# Side-chain swaps in a minibinder against an N-end rule aminoacyl transferase domain

The target was an N-end rule aminoacyl transferase C-terminal domain-containing protein from the bacterial candidate phyla, possibly represented here by a single domain. Its site consisted mostly of loops, with proline and phenylalanine rings among polar and acidic side chains. All structures and binding outcomes here were computed, not measured.

Target sequence: MSNYYKTDQITLTNLSQESIEEKYSLGYIFTRLGKGVMNQTRSLRIDLSKFELTSENRRILKHNENLMISEGQIPMTFDEYDWEISKLAKEFYETKFGSKTFTTNKARELLTNPFKSNYNYLLTYKSEEKEVGYVITFQTEKILHYAYPFYQIDMINSNLGMGMMLKAILHSKNKDQKYFYLGSATKPEDKYKLQFKGLEWSNGRAWSDNIDELKEIILNNTTREEKKD

Starting minibinder, 82 residues: MTAIEQLQKIFVALQKEKSREVHRAYFELVPVVQTKEESDEQVLKRIRAMVAKFKKTGSASPEFIKLLEDLAKIYEKKIASQ

The binder's first helix lay against target residues N113, P114 and F115. Its second helix shared that patch and reached the target stretch from Q73 to E80, while its far end and the following loop met target L15 to Q17. Each mutant was made from the parent, the best design at that point, and its swaps were carried forward only if it ranked higher.

## The first helix and the central aromatic patch

The first mutant was Q8→E/K18→R. Binder Q8, in the first helix, rested on target F115, and K18, in the loop after that helix, grazed target F78. According to the structural model, the pair increased binding, and this became the parent. E8 kept the F115 contact and R18 settled against F78. Arginine's flat guanidinium group can suit an aromatic ring, but neither swap was tested alone.

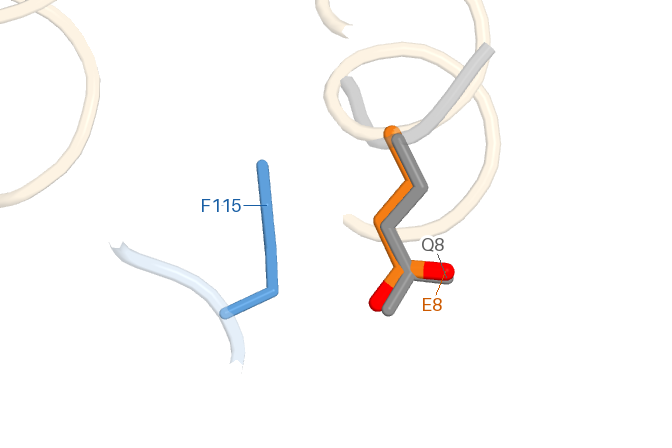
Q8→E beside target F115, with the old side chain in gray, the new one in orange and the target in blue. Throughout, dashed lines are the polar contacts of just the one model drawn; the description keeps to bonds found in a majority of the models.

In E17→R/F27→W/T35→S, binder E17 had brushed target F78, F27 had nestled against target P75, T77 and P114, and T35 had touched target L15. As a variant of the parent, this was predicted to be a far weaker binder. It could not be placed reliably on the target. Tryptophan may have been too bulky between the prolines, though the other swaps could also have contributed.

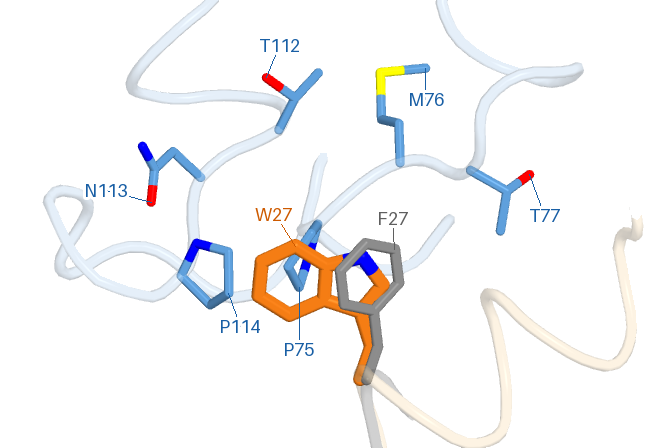
F27→W overlaid on the parent's pose, among target P75, M76, T77 and P114.

E8→D/E37→D shortened two binder acids. E8 had rested on target F115, while E37 had lain against target S16 and hydrogen-bonded to the backbone of Q17. Computed binding deteriorated sharply, and no dependable pose emerged. Charge was conserved, so lost reach or aspartate's poorer fit in a helix was a likelier cause.

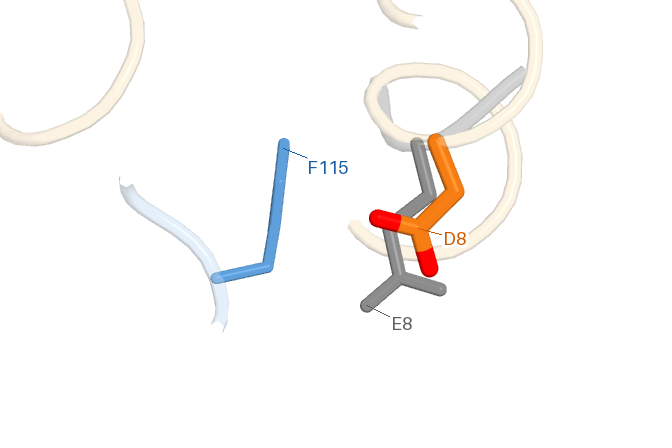
E8→D near target F115, overlaid on the parent's pose.

R18→K/F27→L changed the binder arginine on target F78 and the ring against target P75, T77 and P114. With these swaps, the binder likely ranked alongside the parent, which was retained. K18 only skimmed F78, and L27 kept P75 and T77 but lost P114. A smaller hydrophobic residue thus seemed adequate at position 27 here, and the closer contact of R18 did not appear essential.

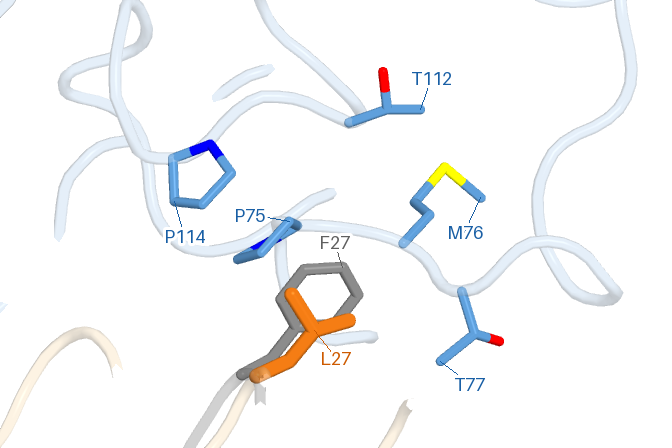
F27→L among target P75, M76, T77, T112 and P114.

E8→R/F11→K put positive charges in the first helix, where E8 had touched target F115 and F11 had covered target N113, P114 and F115. This mutant was predicted to engage the target far less tightly than the parent did. Its position on the target was uncertain. A flexible, charged lysine was plausibly a poor substitute for a ring lying on proline and phenylalanine, although its effect was not separated from that of R8.

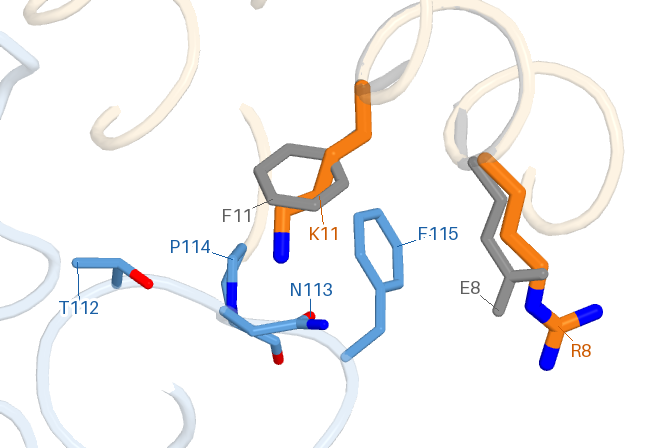
E8→R/F11→K overlaid on the parent's pose, facing target T112, N113, P114 and F115.

## The second helix at the acidic loop

R20→E/H23→D/R24→Y altered the start of the second helix. Binder R20 had formed salt bridges with target D79 and E80, and H23 had leaned on target T77 and F78. Binder R24 had touched T77 and hydrogen-bonded to target Q73 and the P75 backbone. With this trio, modelled binding got much worse.

The binder adopted a different pose, with E20 hydrogen-bonded to target T104, D23 paired with target N105 and R108, and Y24 against target W83. The acidic loop probably repelled the newly acidic helix, and fresh contacts elsewhere did not compensate.

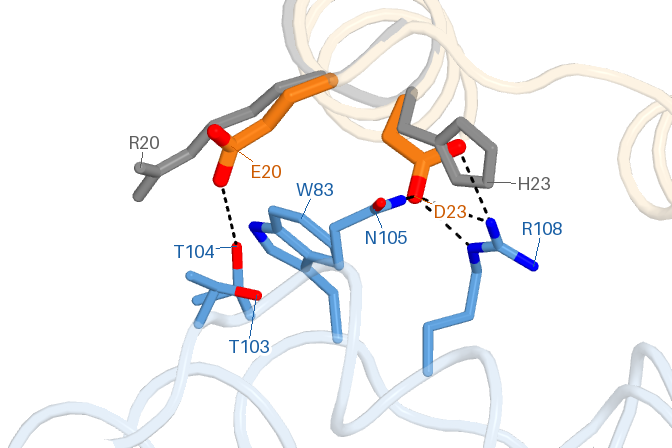
R20→E/H23→D near target W83, T104, N105 and R108, with the parent overlaid on the mutant's pose.

R20→W/H23→T again replaced the binder arginine paired with target D79 and E80 and the histidine on target T77 and F78. According to the structural model, binding decreased greatly. W20 lay against T77 and D79 without salt bridges, and T23 reached only T77. Nonpolar bulk apparently could not make up for the combined loss of charge pairing and the F78 contact.

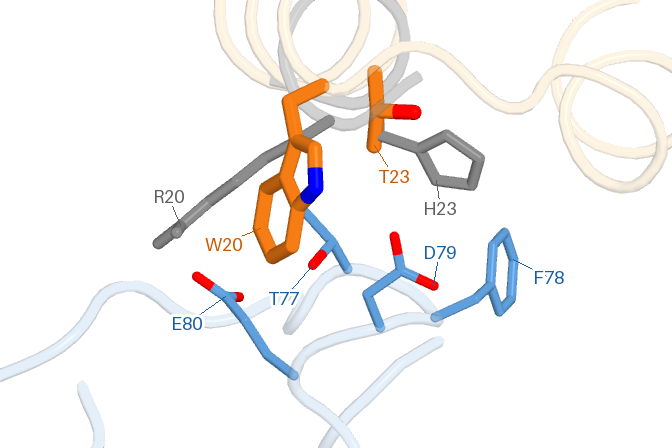
R20→W/H23→T beside target T77, F78, D79 and E80.

## The far end of the second helix

In S19→M/Q34→D, binder S19 had made glancing contact with target F78, and Q34 had hydrogen-bonded to the backbone of target P114. The mutant was a far weaker predicted binder than the parent and had no trustworthy pose. Aspartate is shorter than glutamine and lacks its hydrogen-bond donor, which may have mattered, but M19 could not be excluded.

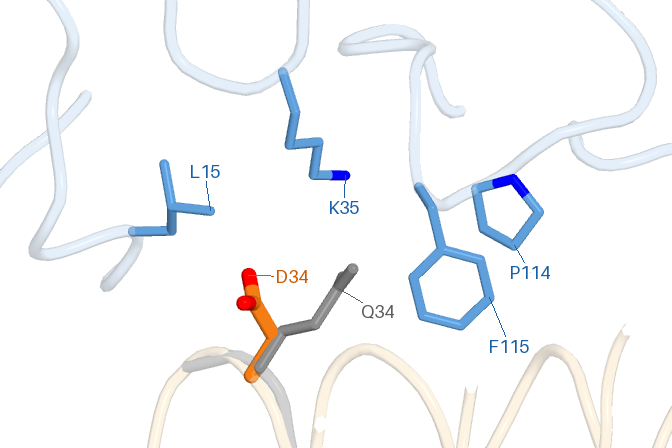
Q34→D overlaid on the parent's pose, near target L15, K35, P114 and F115.

Q34→N/E37→P changed two binder residues that hydrogen-bonded to the target backbone, at P114 and Q17 respectively. Predicted binding deteriorated severely, leaving the arrangement of the complex unresolved. Asparagine may have fallen short of its partner, while proline may have constrained the loop as well as removing the carboxylate.

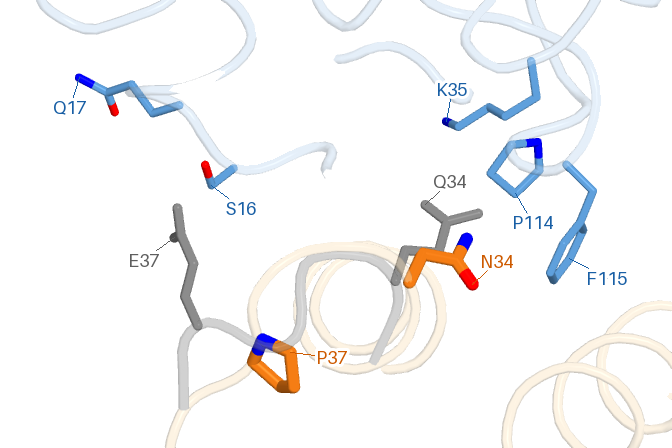
Q34→N/E37→P overlaid on the parent's pose, with target S16, Q17, K35, P114 and F115.

E8→L/E37→A made two binder acids nonpolar, one on target F115 and the other on target S16 and Q17. With these swaps, the binder likely ranked below the parent. L8 still touched F115, whereas A37 made no lasting contact. That suggested the lost loop interaction as the cause, without isolating it.

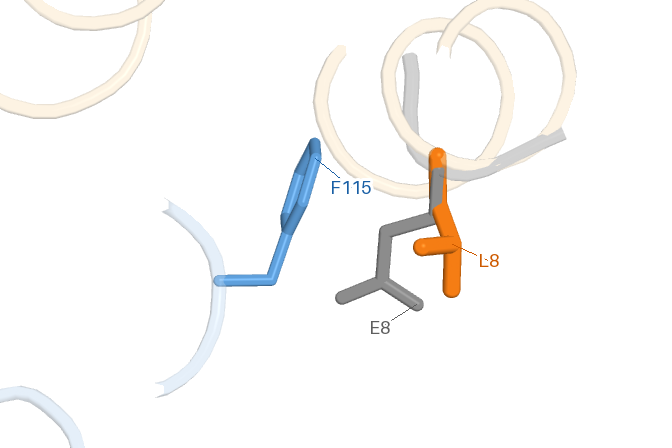
E8→L beside target F115.

Q34→Y/T35→S replaced the binder glutamine bonded to the target's P114 backbone and the threonine on target L15. The binder bearing these swaps was computed to engage the target more tightly, and it became the parent. Y34 lay against target L15, K35 and F115 and formed a backbone-to-backbone hydrogen bond with L15, while binder S35 lightly brushed target N14, L15 and S16. The ring may have helped by spanning separate target loops, perhaps with room afforded by the smaller serine.

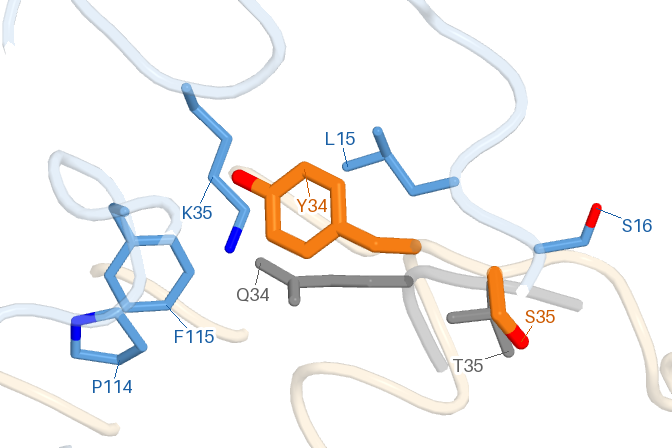
Q34→Y/T35→S among target L15, S16, K35, P114 and F115.

## Around target F78 and F115

In F11→I/R24→I/F27→L, binder F11 had covered target N113 to F115, R24 had hydrogen-bonded to target Q73 and the P75 backbone, and F27 had met target P75, T77 and P114. With this combination, predicted binding got much worse, and no convincing pose was found. Since L27 had been tolerated earlier, suspicion fell on losing the ring at 11, the hydrogen bonds at 24, or both.

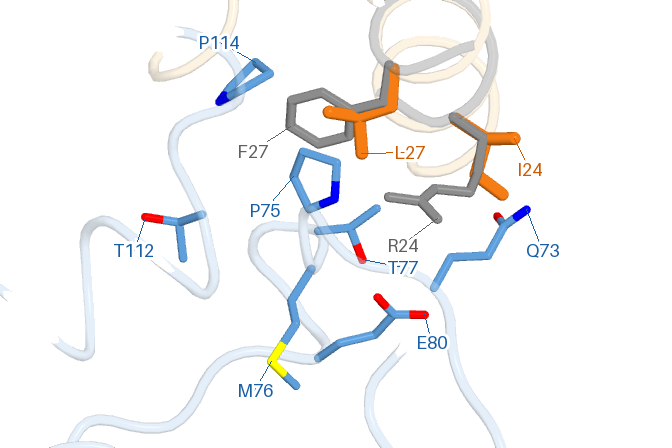
R24→I/F27→L overlaid on the parent's pose, near target Q73, P75, T77, E80 and P114.

L7→T/E8→F/Y26→L changed binder residues that all touched target F115. According to the structural model, binding decreased steeply, and the binder's placement became unreliable. Trimming L7 and Y26 may have opened the hydrophobic cradle around F115, or F8 may have crowded it.

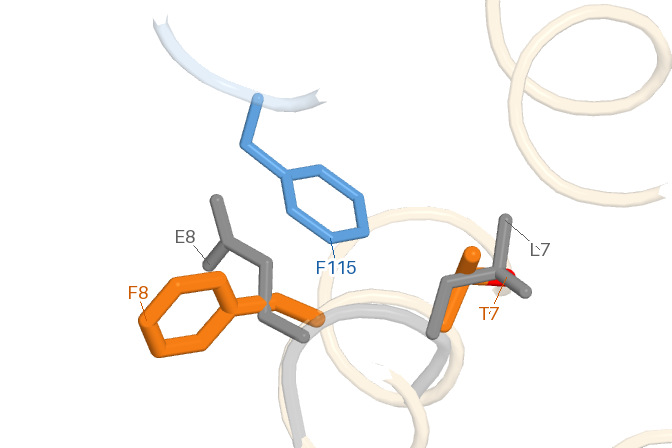
L7→T/E8→F around target F115, overlaid on the parent's pose.

E8→P/R24→Y replaced the binder glutamate on target F115 and the arginine bonded to target Q73 and P75. This mutant was expected to be a far weaker binder than the parent, and it yielded no credible pose. Proline could have disrupted the first helix, and tyrosine was unlikely to reproduce arginine's hydrogen bonding.

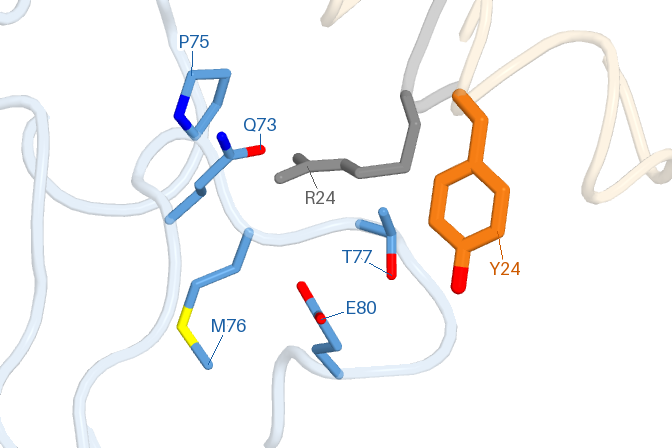
R24→Y with target Q73, P75, M76, T77 and E80.

E17→K/R18→Y/S19→R rewrote the binder loop where R18 had rested on target F78 and its neighbours had grazed that ring. Modelled binding deteriorated greatly. None of the new residues held a steady contact, and binder Q15 met F78 instead. The loop may have shifted, but these contacts did not explain so large a loss.

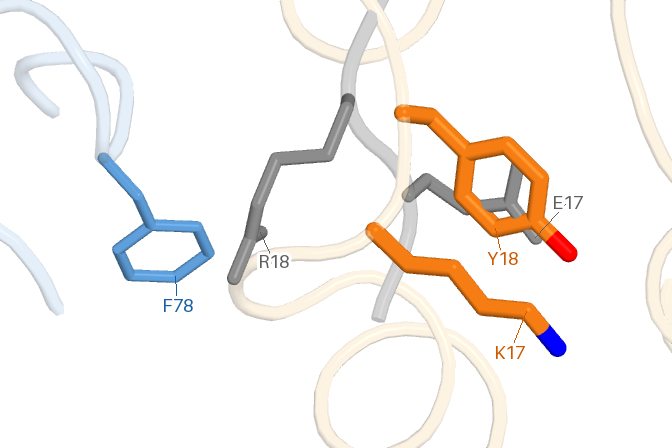
E17→K/R18→Y near target F78.

In E8→K/F11→W/P31→H, binder E8 had touched target F115, F11 had covered target N113 to F115, and P31 had made no stable target contact. With these swaps, the binder likely ranked above the parent, and all three were carried forward. K8 and W11 kept the same partners, H31 still lacked a steady one, and binder Y26 lost its contact with F115. A broader ring may have covered the patch better, or removing proline may have steadied the second helix. The contacts did not settle which swap mattered.

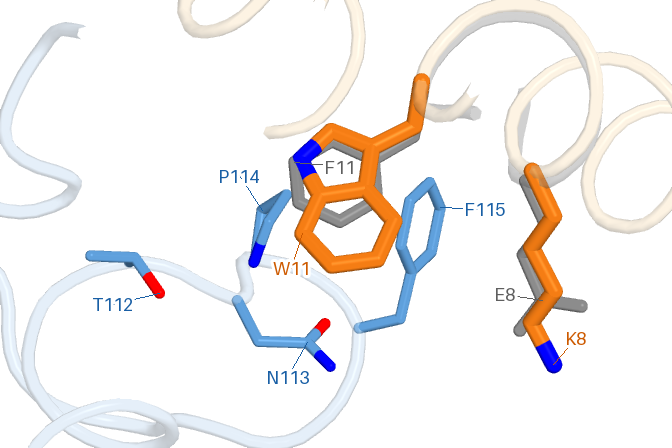
E8→K/F11→W against target T112, N113, P114 and F115.

K8→Q/H23→E changed the binder lysine on target F115 and the histidine on target T77 and F78. This mutant was predicted to engage the target about as tightly as the parent, which stayed in place. Both new residues kept those contacts, and binder R20 gained one with T77. E23 also hydrogen-bonded to the F78 backbone but sat near target D79, so repulsion may have offset the new bond.

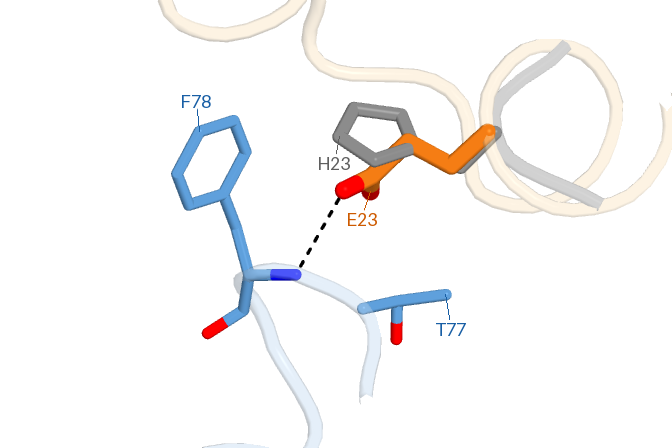
H23→E beside target T77 and F78.

## The interface as a whole

The best design carried Q8→K/F11→W/K18→R/P31→H/Q34→Y/T35→S relative to the start. It ranked far above the starting binder in predicted binding, and its interface was modelled with confidence.

Final sequence: MTAIEQLKKIWVALQKERSREVHRAYFELVHVVYSKEESDEQVLKRIRAMVAKFKKTGSASPEFIKLLEDLAKIYEKKIASQ

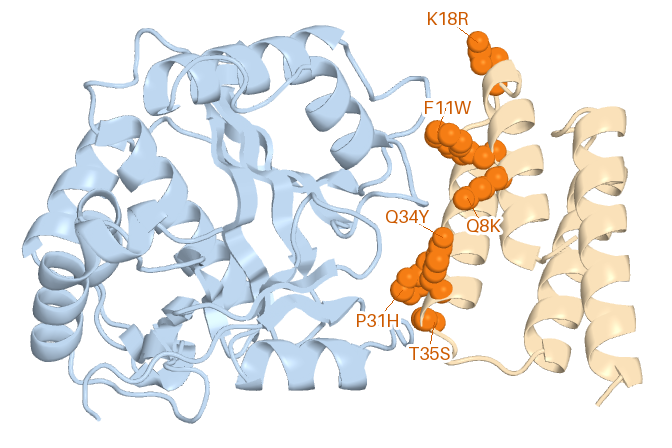
The final complex, with the target in pale blue, the binder in pale orange and side chains that differ from the start as orange spheres.

The predictions favored hydrophobic cover for target P114 and F115, supplied by binder L7, W11, F27, V30 and Y34. Binder position 11 did best with an aromatic ring, while 27 accepted leucine in one setting. Position 8 accommodated glutamine, glutamate or lysine, suggesting no strict charge preference.

Along target Q73 to E80, the predictions favored arginines at binder positions 20 and 24, which finished in salt bridges with D79 and E80 respectively. Binder R18 and H23 touched target F78, although mutants containing K18 or E23 ranked comparably. At target L15 to Q17, the preferred binder combination was Y34, S35 and E37, each hydrogen-bonded to the target backbone.

Because every mutant combined swaps, the cautions applied to combinations more firmly than to single residues. The predictions disfavored mutants that removed the ring at binder position 11, replaced R20 or R24, shortened Q34 or E37, or trimmed L7 and Y26. They also went against those that put tryptophan at 27, rewrote the loop at 17 to 19, or introduced proline at the interface.